# Fitting a nanobody to the loops and helices of a DUF2188 domain

How can a binder cover greasy side chains while accommodating the charges and exposed backbone beside them? That is the problem posed by this site on a DUF2188 domain-containing protein from Comamonadaceae. The binder is a 116-residue nanobody, and its recognition loops are CDR1, CDR2 and CDR3. All structures and changes in binding here are computed predictions, not measurements.

Target sequence: MNKVKTTELSRPFGQFWPVSVLWEGDGALFPSEQSARWALRAIKRRLAEAGALAYHRGRLQVDPKKVAEIAHELAIEKARQRYSA

Starting nanobody: EVQLVESGGGLVQAGGSLGLSCSASGLKVALNVMGWYRQAPGKQREFVARIRLGGSTNYADTVKGRFTISRDNAKNTVYLQMNSLKPEDTAVYYCSSKFPPEPRYWGQGTLVTVSS

Modelled complex:
Amino acid sequence: MNKVKTTELSRPFGQFWPVSVLWEGDGALFPSEQSARWALRAIKRRLAEAGALAYHRGRLQVDPKKVAEIAHELAIEKARQRYSA
Amino acid sequence: EVQLVESGGGLVQAGGSLGLSCSASGLKVALNVMGWYRQAPGKQREFVARIRLGGSTNYADTVKGRFTISRDNAKNTVYLQMNSLKPEDTAVYYCSSKFPPEPRYWGQGTLVTVSS
């Protein structure tokens, strides 16, 4: 009953996880909340189009696999645009 | 099936340098949090270095300034460059991958021995 937050208790909705999974823990994709939210701003429209965002009980949830894939794809696109002139 | 295969371990004198490699299959190093851990005899496995999505890195205080993690996404390989080695760096070094909802994966390890 007096449990502190665990990852299993934070999986309420299929492939969707609370957005905090992106920066919490030593294995998190991003080093901080600020960096994760900055990255999300850049790809939010693409995530929405891919079905990778959901609101559940008023909280934003994400598909972490889609976040990683789309963030990686955007980074590749930006490098190509900058260096392929 | 995920496999992580470390190489580059060996015997090196204190003050020397050694480069480790971790070849990955069954996952893309570009999409995972990749890291190095080490375990000395009689001790618990400890964090050494990690590289995250987008390239940001973290290091244990005991190796900061001496070790550098990097990756080559095209070769699906992660590296650990170890400089200014000390006898205290002697350990089995393990490559690791993590993607938050999934379990962490480990390689079989490569032994690094630093002689005084």

Numbering runs sequentially along each chain, without an antibody scheme. Every mutation is in the binder, and each variant is compared with the current lead, initially the starting nanobody.

## CDR2 and CDR1 along the target's loop and helix

Q: What does L53I do in CDR2?

A: The modelled interaction is essentially unchanged, and the lead stays. Ile53 covers target Leu29, Phe30 and Ala68 as leucine does. The backbone hydrogen bond to Leu29 disappears, without evident cost.

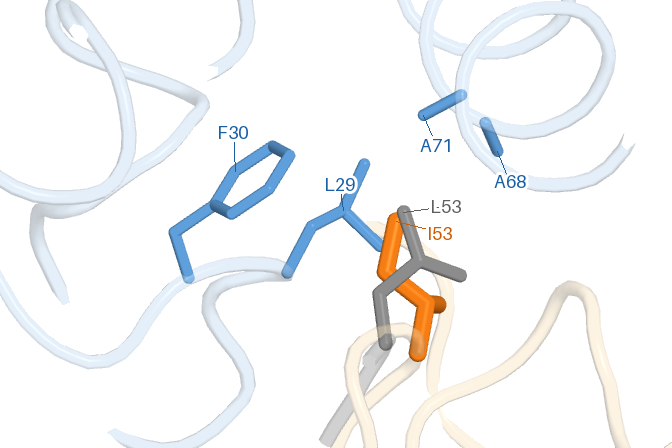
L53I beside target Leu29, Phe30 and Ala68, with the old side chain gray, the new one orange and target residues blue. Dashes in these pictures mark polar contacts in a single prediction; the discussion ignores those that don't recur across predictions.

Q: How does the neighboring R52K fare?

A: It is strongly disfavored by the calculation. Arg52 lies against target Leu29, Phe30 and Pro31 and hydrogen-bonds to the Ala28 backbone. The lysine variant has no reliable pose, but positive charge alone evidently cannot replace arginine.

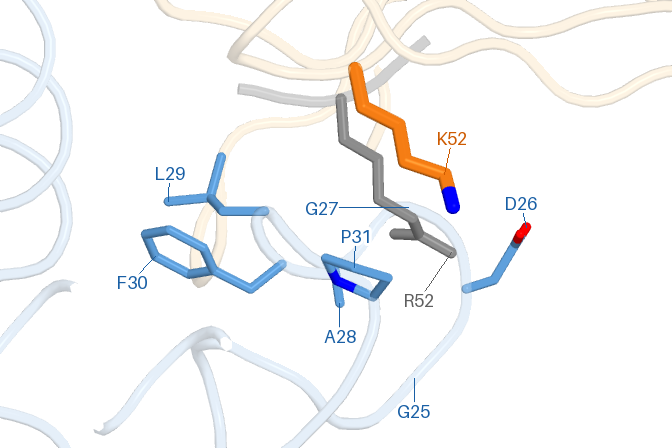
R52K with target Ala28, Leu29, Phe30 and Pro31.

Q: What follows from L31F+L53F, in CDR1 and CDR2?

A: The pair is predicted to destabilize the complex. Binder Leu31 rests on target Glu69 and His72, and Leu53 on Leu29, Phe30 and Ala68. Rings may crowd these surfaces, but the pose is uncertain and neither mutation can be singled out.

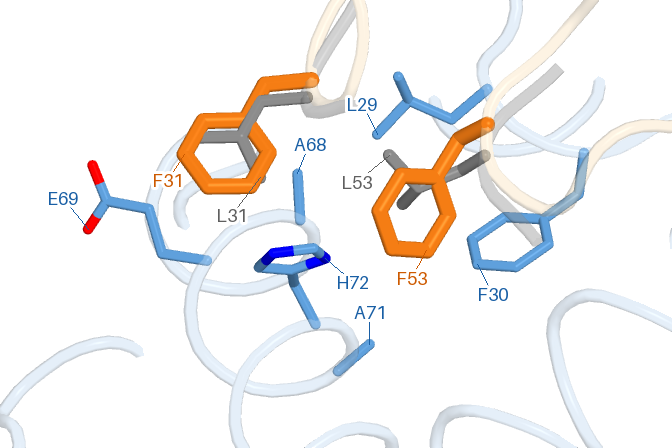
L31F+L53F with target Leu29, Phe30, Ala68, Glu69 and His72.

Q: And A30F+L31F, both in CDR1?

A: The modelled interaction gets much weaker. Ala30 only grazes target His72, beside Leu31. Adjacent rings may be too bulky for this helix face, though no dependable pose is available to show it.

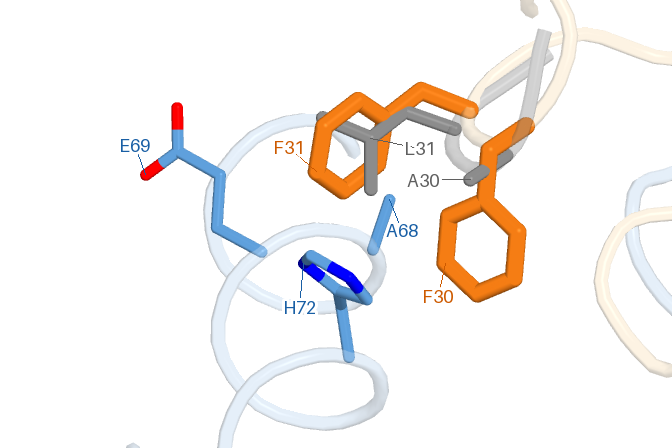
A30F+L31F with target Ala68, Glu69 and His72.

Q: What happens with V33F in CDR1?

A: The calculation strongly disfavors it. Val33 sits against target Gly27 and Leu29. The variant cannot be placed with confidence; plausibly, a ring needs more room than this close approach allows.

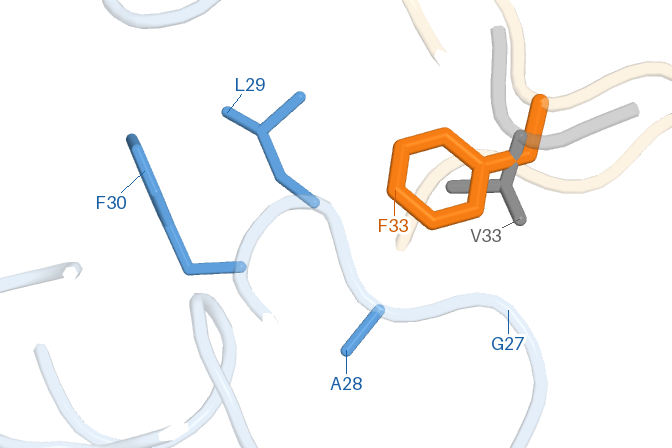
V33F with target Gly27, Ala28 and Leu29.

## CDR1 and CDR3 around the target's Gly27

Q: What does V33T+P100V do?

A: Predicted stability stays about the same, so neither mutation is kept. Thr33, similar in size to valine, trades packing on target Leu29 for hydrogen bonds to the Gly27 and Ala28 backbone. In CDR3, Val100 leaves target Gly27 for Trp17 and Val21. Gains and losses may cancel.

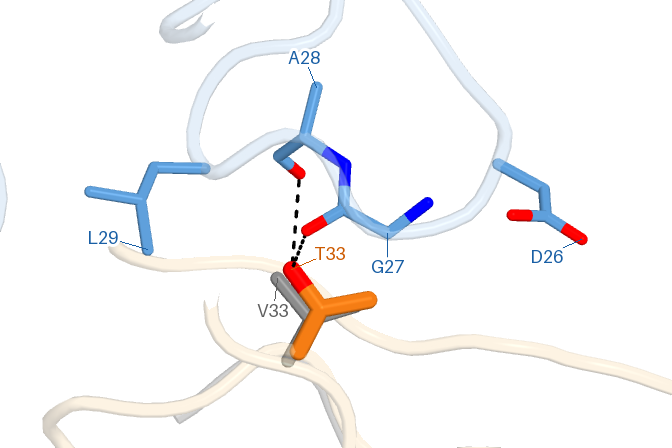
V33T with target Gly27, Ala28 and Leu29.

Q: How does F99Y+P100S in CDR3 compare?

A: The calculation has no clear preference, and the lead stands. Tyr99 retains target Leu29, Pro64 and Lys65 but loses Ala68. Ser100 replaces packing on target Gly27 with a backbone hydrogen bond, something proline cannot donate, yet no net benefit appears.

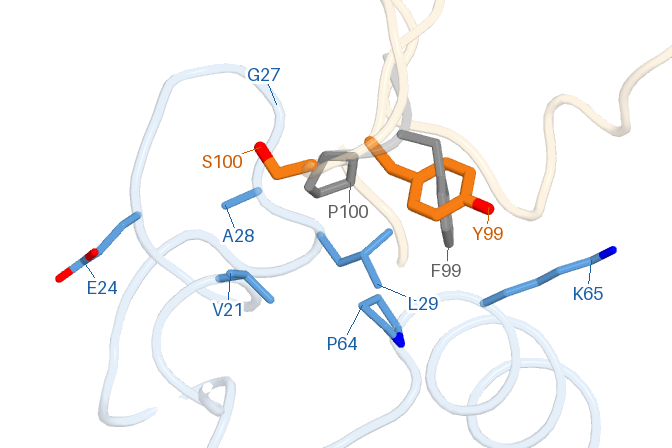
F99Y+P100S with target Gly27, Leu29, Pro64 and Lys65.

## The rim of the interface

Q: What is the effect of A30L in CDR1?

A: The modelled interaction gets weaker. Leu30 packs against target His72, which alanine only brushes. The added contact does not explain the loss.

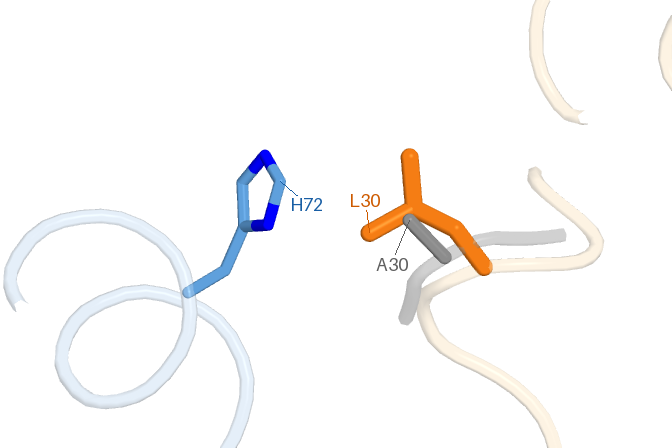
A30L with target His72.

Q: What about S56R in CDR2?

A: It is predicted to destabilize the complex. Like serine, Arg56 hardly reaches target Pro31, so its charge gains no partner. Binder Leu53 also loses its packing on target Leu29, which may contribute.

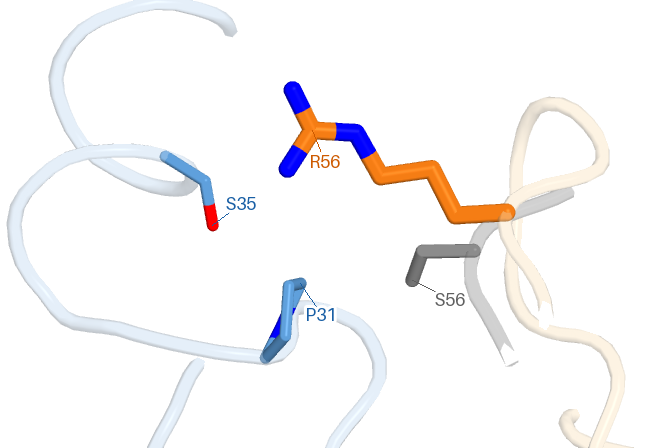
S56R with target Pro31 and Ser35.

## CDR3 and CDR2 on either side of the target's Leu29

Q: What comes of N58D+F99I, in CDR2 and CDR3?

A: The calculation favors the pair, and it becomes the current lead. Position 58 makes no lasting target contact before or after. Ile99 keeps target Leu29 and Lys65 while giving up Pro64 and Ala68. A compact side chain may seat CDR3 better, but this variant cannot apportion the credit.

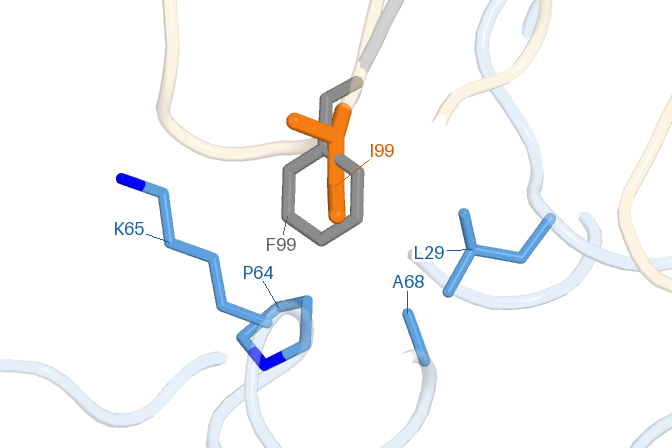
F99I with target Leu29, Pro64, Lys65 and Ala68.

Q: How does P101L in CDR3 fare?

A: The modelled interaction weakens. Leu101 still touches target Trp17, but binder Glu102 loses its salt bridge to target Lys65, and Ile99 shifts from target Leu29 to Pro64. Proline's rigidity may keep these neighbors aligned.

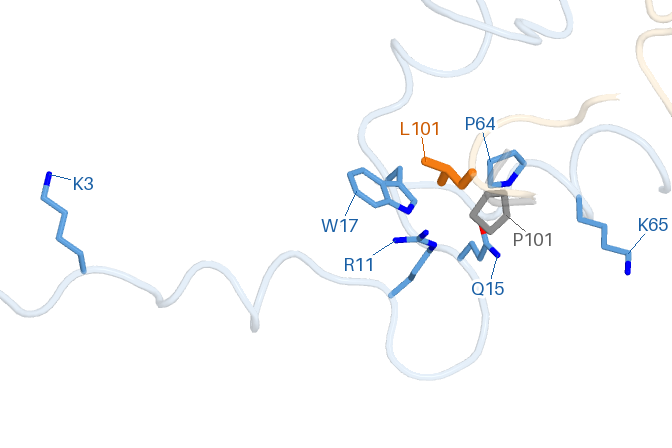
P101L with target Trp17, Pro64 and Lys65.

Q: What does R52F do in CDR2?

A: It is predicted to stabilize the complex and is carried forward. Phe52 gives up arginine's hydrogen bond to target Ala28 and packs along Ala28, Leu29, Phe30 and Pro31. This nonpolar stretch seems to suit a flat group, which arginine and phenylalanine offer and lysine lacks.

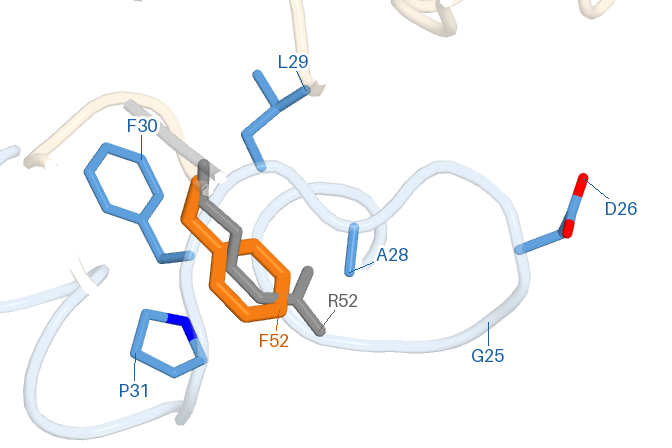
R52F with target Ala28, Leu29, Phe30 and Pro31.

Q: What follows from L53M+P101Y?

A: The modelled interaction gets far weaker. Met53 preserves leucine's backbone hydrogen bond to target Leu29 and its packing on Leu29 and Ala68. Tyr101 keeps target Trp17 but swaps Lys65 for Pro64, while binder Pro100 loses Trp17. Replacing Pro101 is the likelier cause, though it is not isolated here.

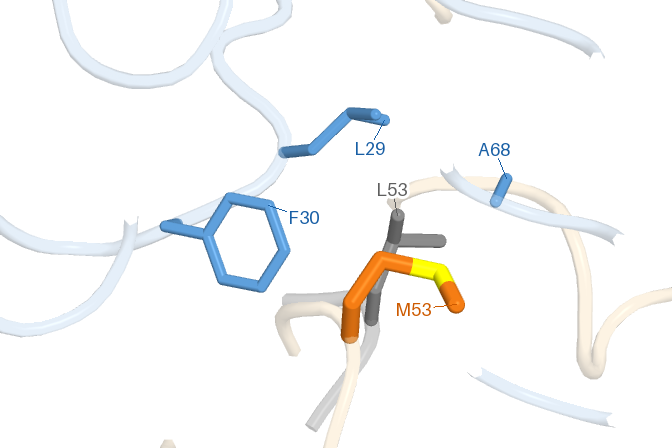
L53M with target Leu29, Phe30 and Ala68.

Q: And F52I+I99L?

A: This pair is predicted to destabilize the complex greatly. Ile52 loses target Ala28, and binder Leu53 loses its backbone hydrogen bond to target Leu29. Leu99 keeps target Lys65 and adds Leu29. The result fits a preference for a flat group at 52, but either mutation could be responsible.

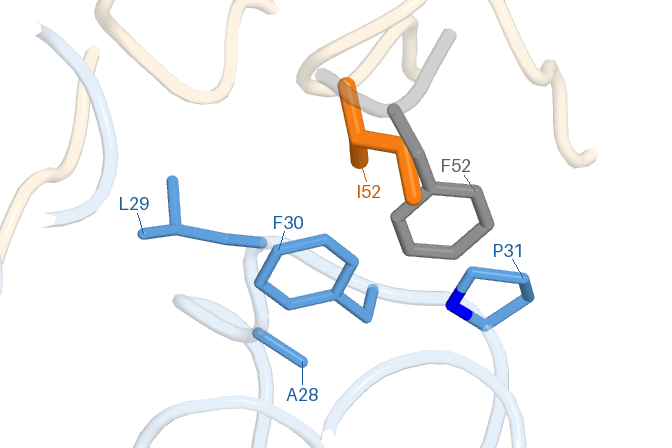
F52I with target Ala28, Leu29, Phe30 and Pro31.

## CDR3 between the target's Trp17 and Lys65

Q: What is the effect of P100L?

A: The modelled interaction gets stronger, giving a new lead. Leu100 keeps proline's contacts with target Trp17, Gly27 and Pro64 and also reaches Val21, while binder Ile99 regains target Leu29. The longer side chain probably fills this hydrophobic patch more completely.

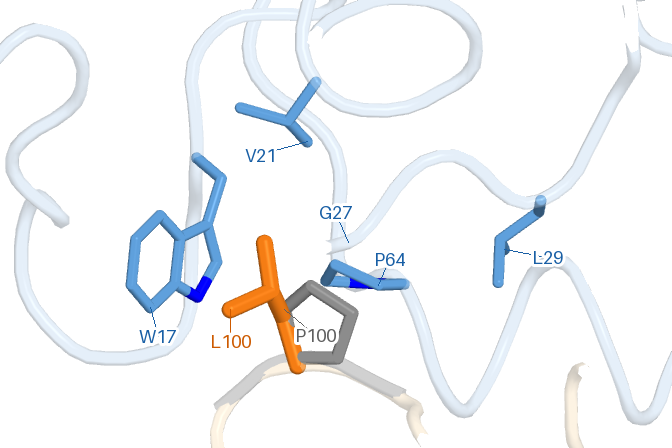
P100L with target Trp17, Val21, Gly27 and Pro64.

Q: What happens when I99F restores the starting residue?

A: The calculation strongly disfavors it. Phe99 keeps target Lys65 and gains Ala68 but leaves Leu29 and Pro64, and binder Glu102 loses its salt bridge to Lys65. With Asp58 unchanged, this shows isoleucine's own advantage in the current lead and suggests that it drove the earlier gain.

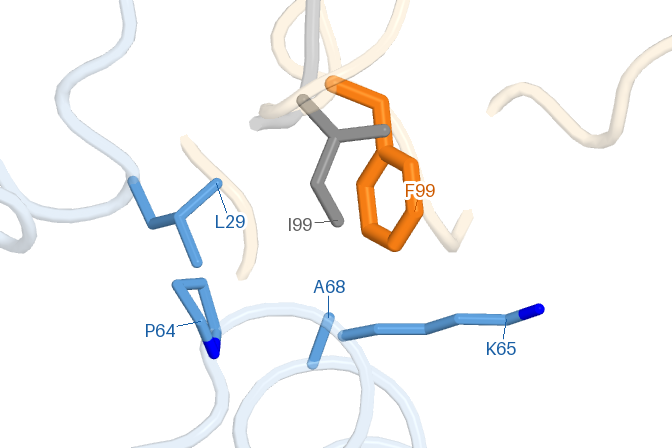
I99F with target Leu29, Pro64, Lys65 and Ala68.

Q: How does I99F+P101L compare?

A: Again the modelled interaction is much weaker. Phe99 now retains target Leu29, Pro64 and Lys65, but Leu101 loses Lys65. Binder Leu100 stops packing on target Trp17 and Gly27, although it gains a backbone hydrogen bond to Gly27. Each mutation is also disfavored alone, and neither appears to rescue the other.

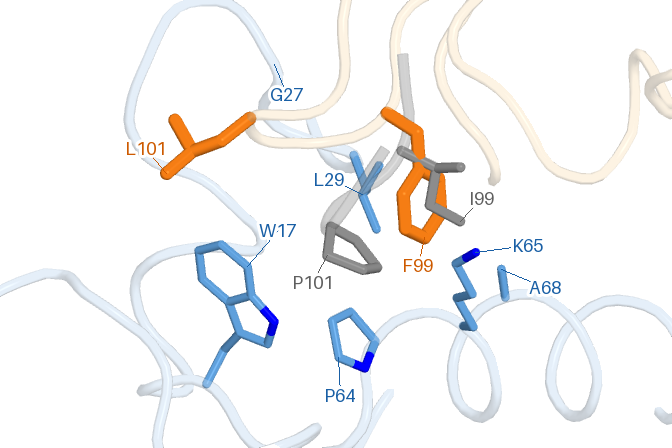
I99F+P101L with target Trp17, Gly27, Leu29, Pro64 and Lys65.

## CDR1 against the target's helix

Q: What does L31G do?

A: It is predicted to destabilize the complex. Gly31 loses leucine's packing on target Glu69 and His72 and merely skims Ala68. Binder Ala30 picks up His72, apparently too little to replace the missing side chain.

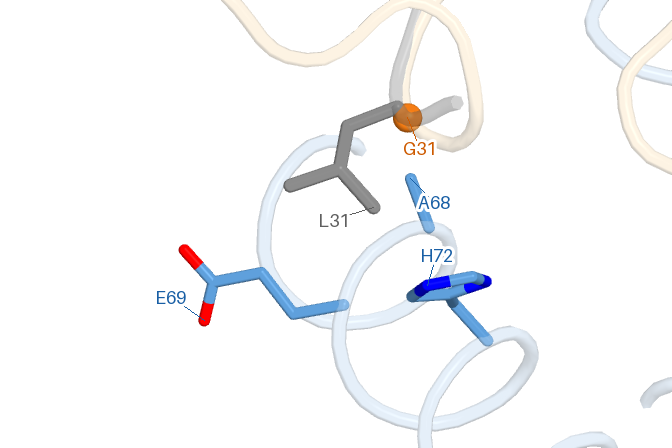
L31G with target Ala68, Glu69 and His72.

## What this target wants from a binder

The best design carries R52F+N58D+F99I+P100L. Its modelled interaction is far stronger than that of the starting nanobody, and its interface is predicted with confidence.

Final nanobody: EVQLVESGGGLVQAGGSLGLSCSASGLKVALNVMGWYRQAPGKQREFVARIFLGGSTDYADTVKGRFTISRDNAKNTVYLQMNSLKPEDTAVYYCSSKILPEPRYWGQGTLVTVSS

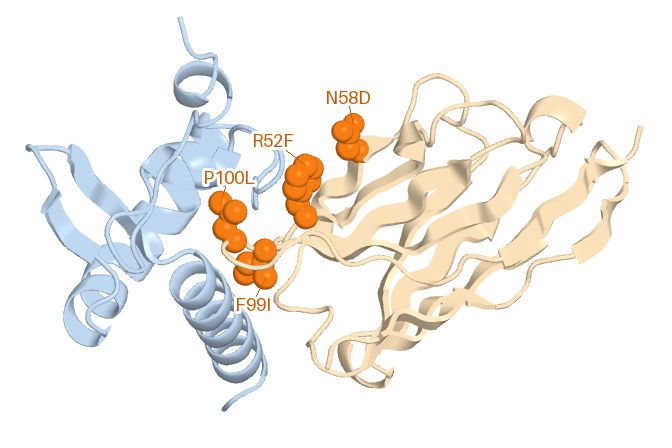
The final complex, with the target pale blue, the binder pale orange and side chains that differ from the start as orange spheres.

The predictions favor closely fitted nonpolar side chains. Flat Phe52 covers target Leu29, Phe30 and Pro31, beside aliphatic Leu53 on Leu29 and Ala68. Compact Ile99 meets target Leu29, Pro64 and Lys65, while Leu100 spans Trp17, Val21, Gly27 and Pro64. Leu31 supplies moderate bulk against the target's helix.

The favored design also keeps rigid Pro101 and salt bridges from binder Glu102 to target Lys65 and from binder Arg104 to target Asp26, although neither charged binder residue is mutated in these variants. Asp58 has no demonstrated role.

The calculation discourages enlarging binder Ala30 or Ser56, stripping Leu31 to glycine, placing lysine at 52, replacing Pro101, and putting phenylalanine at 33 or 99. Variants with phenylalanine at 31 also fare poorly, though always alongside another mutation. Throughout, an extra contact or hydrogen bond is no guarantee of stronger predicted binding.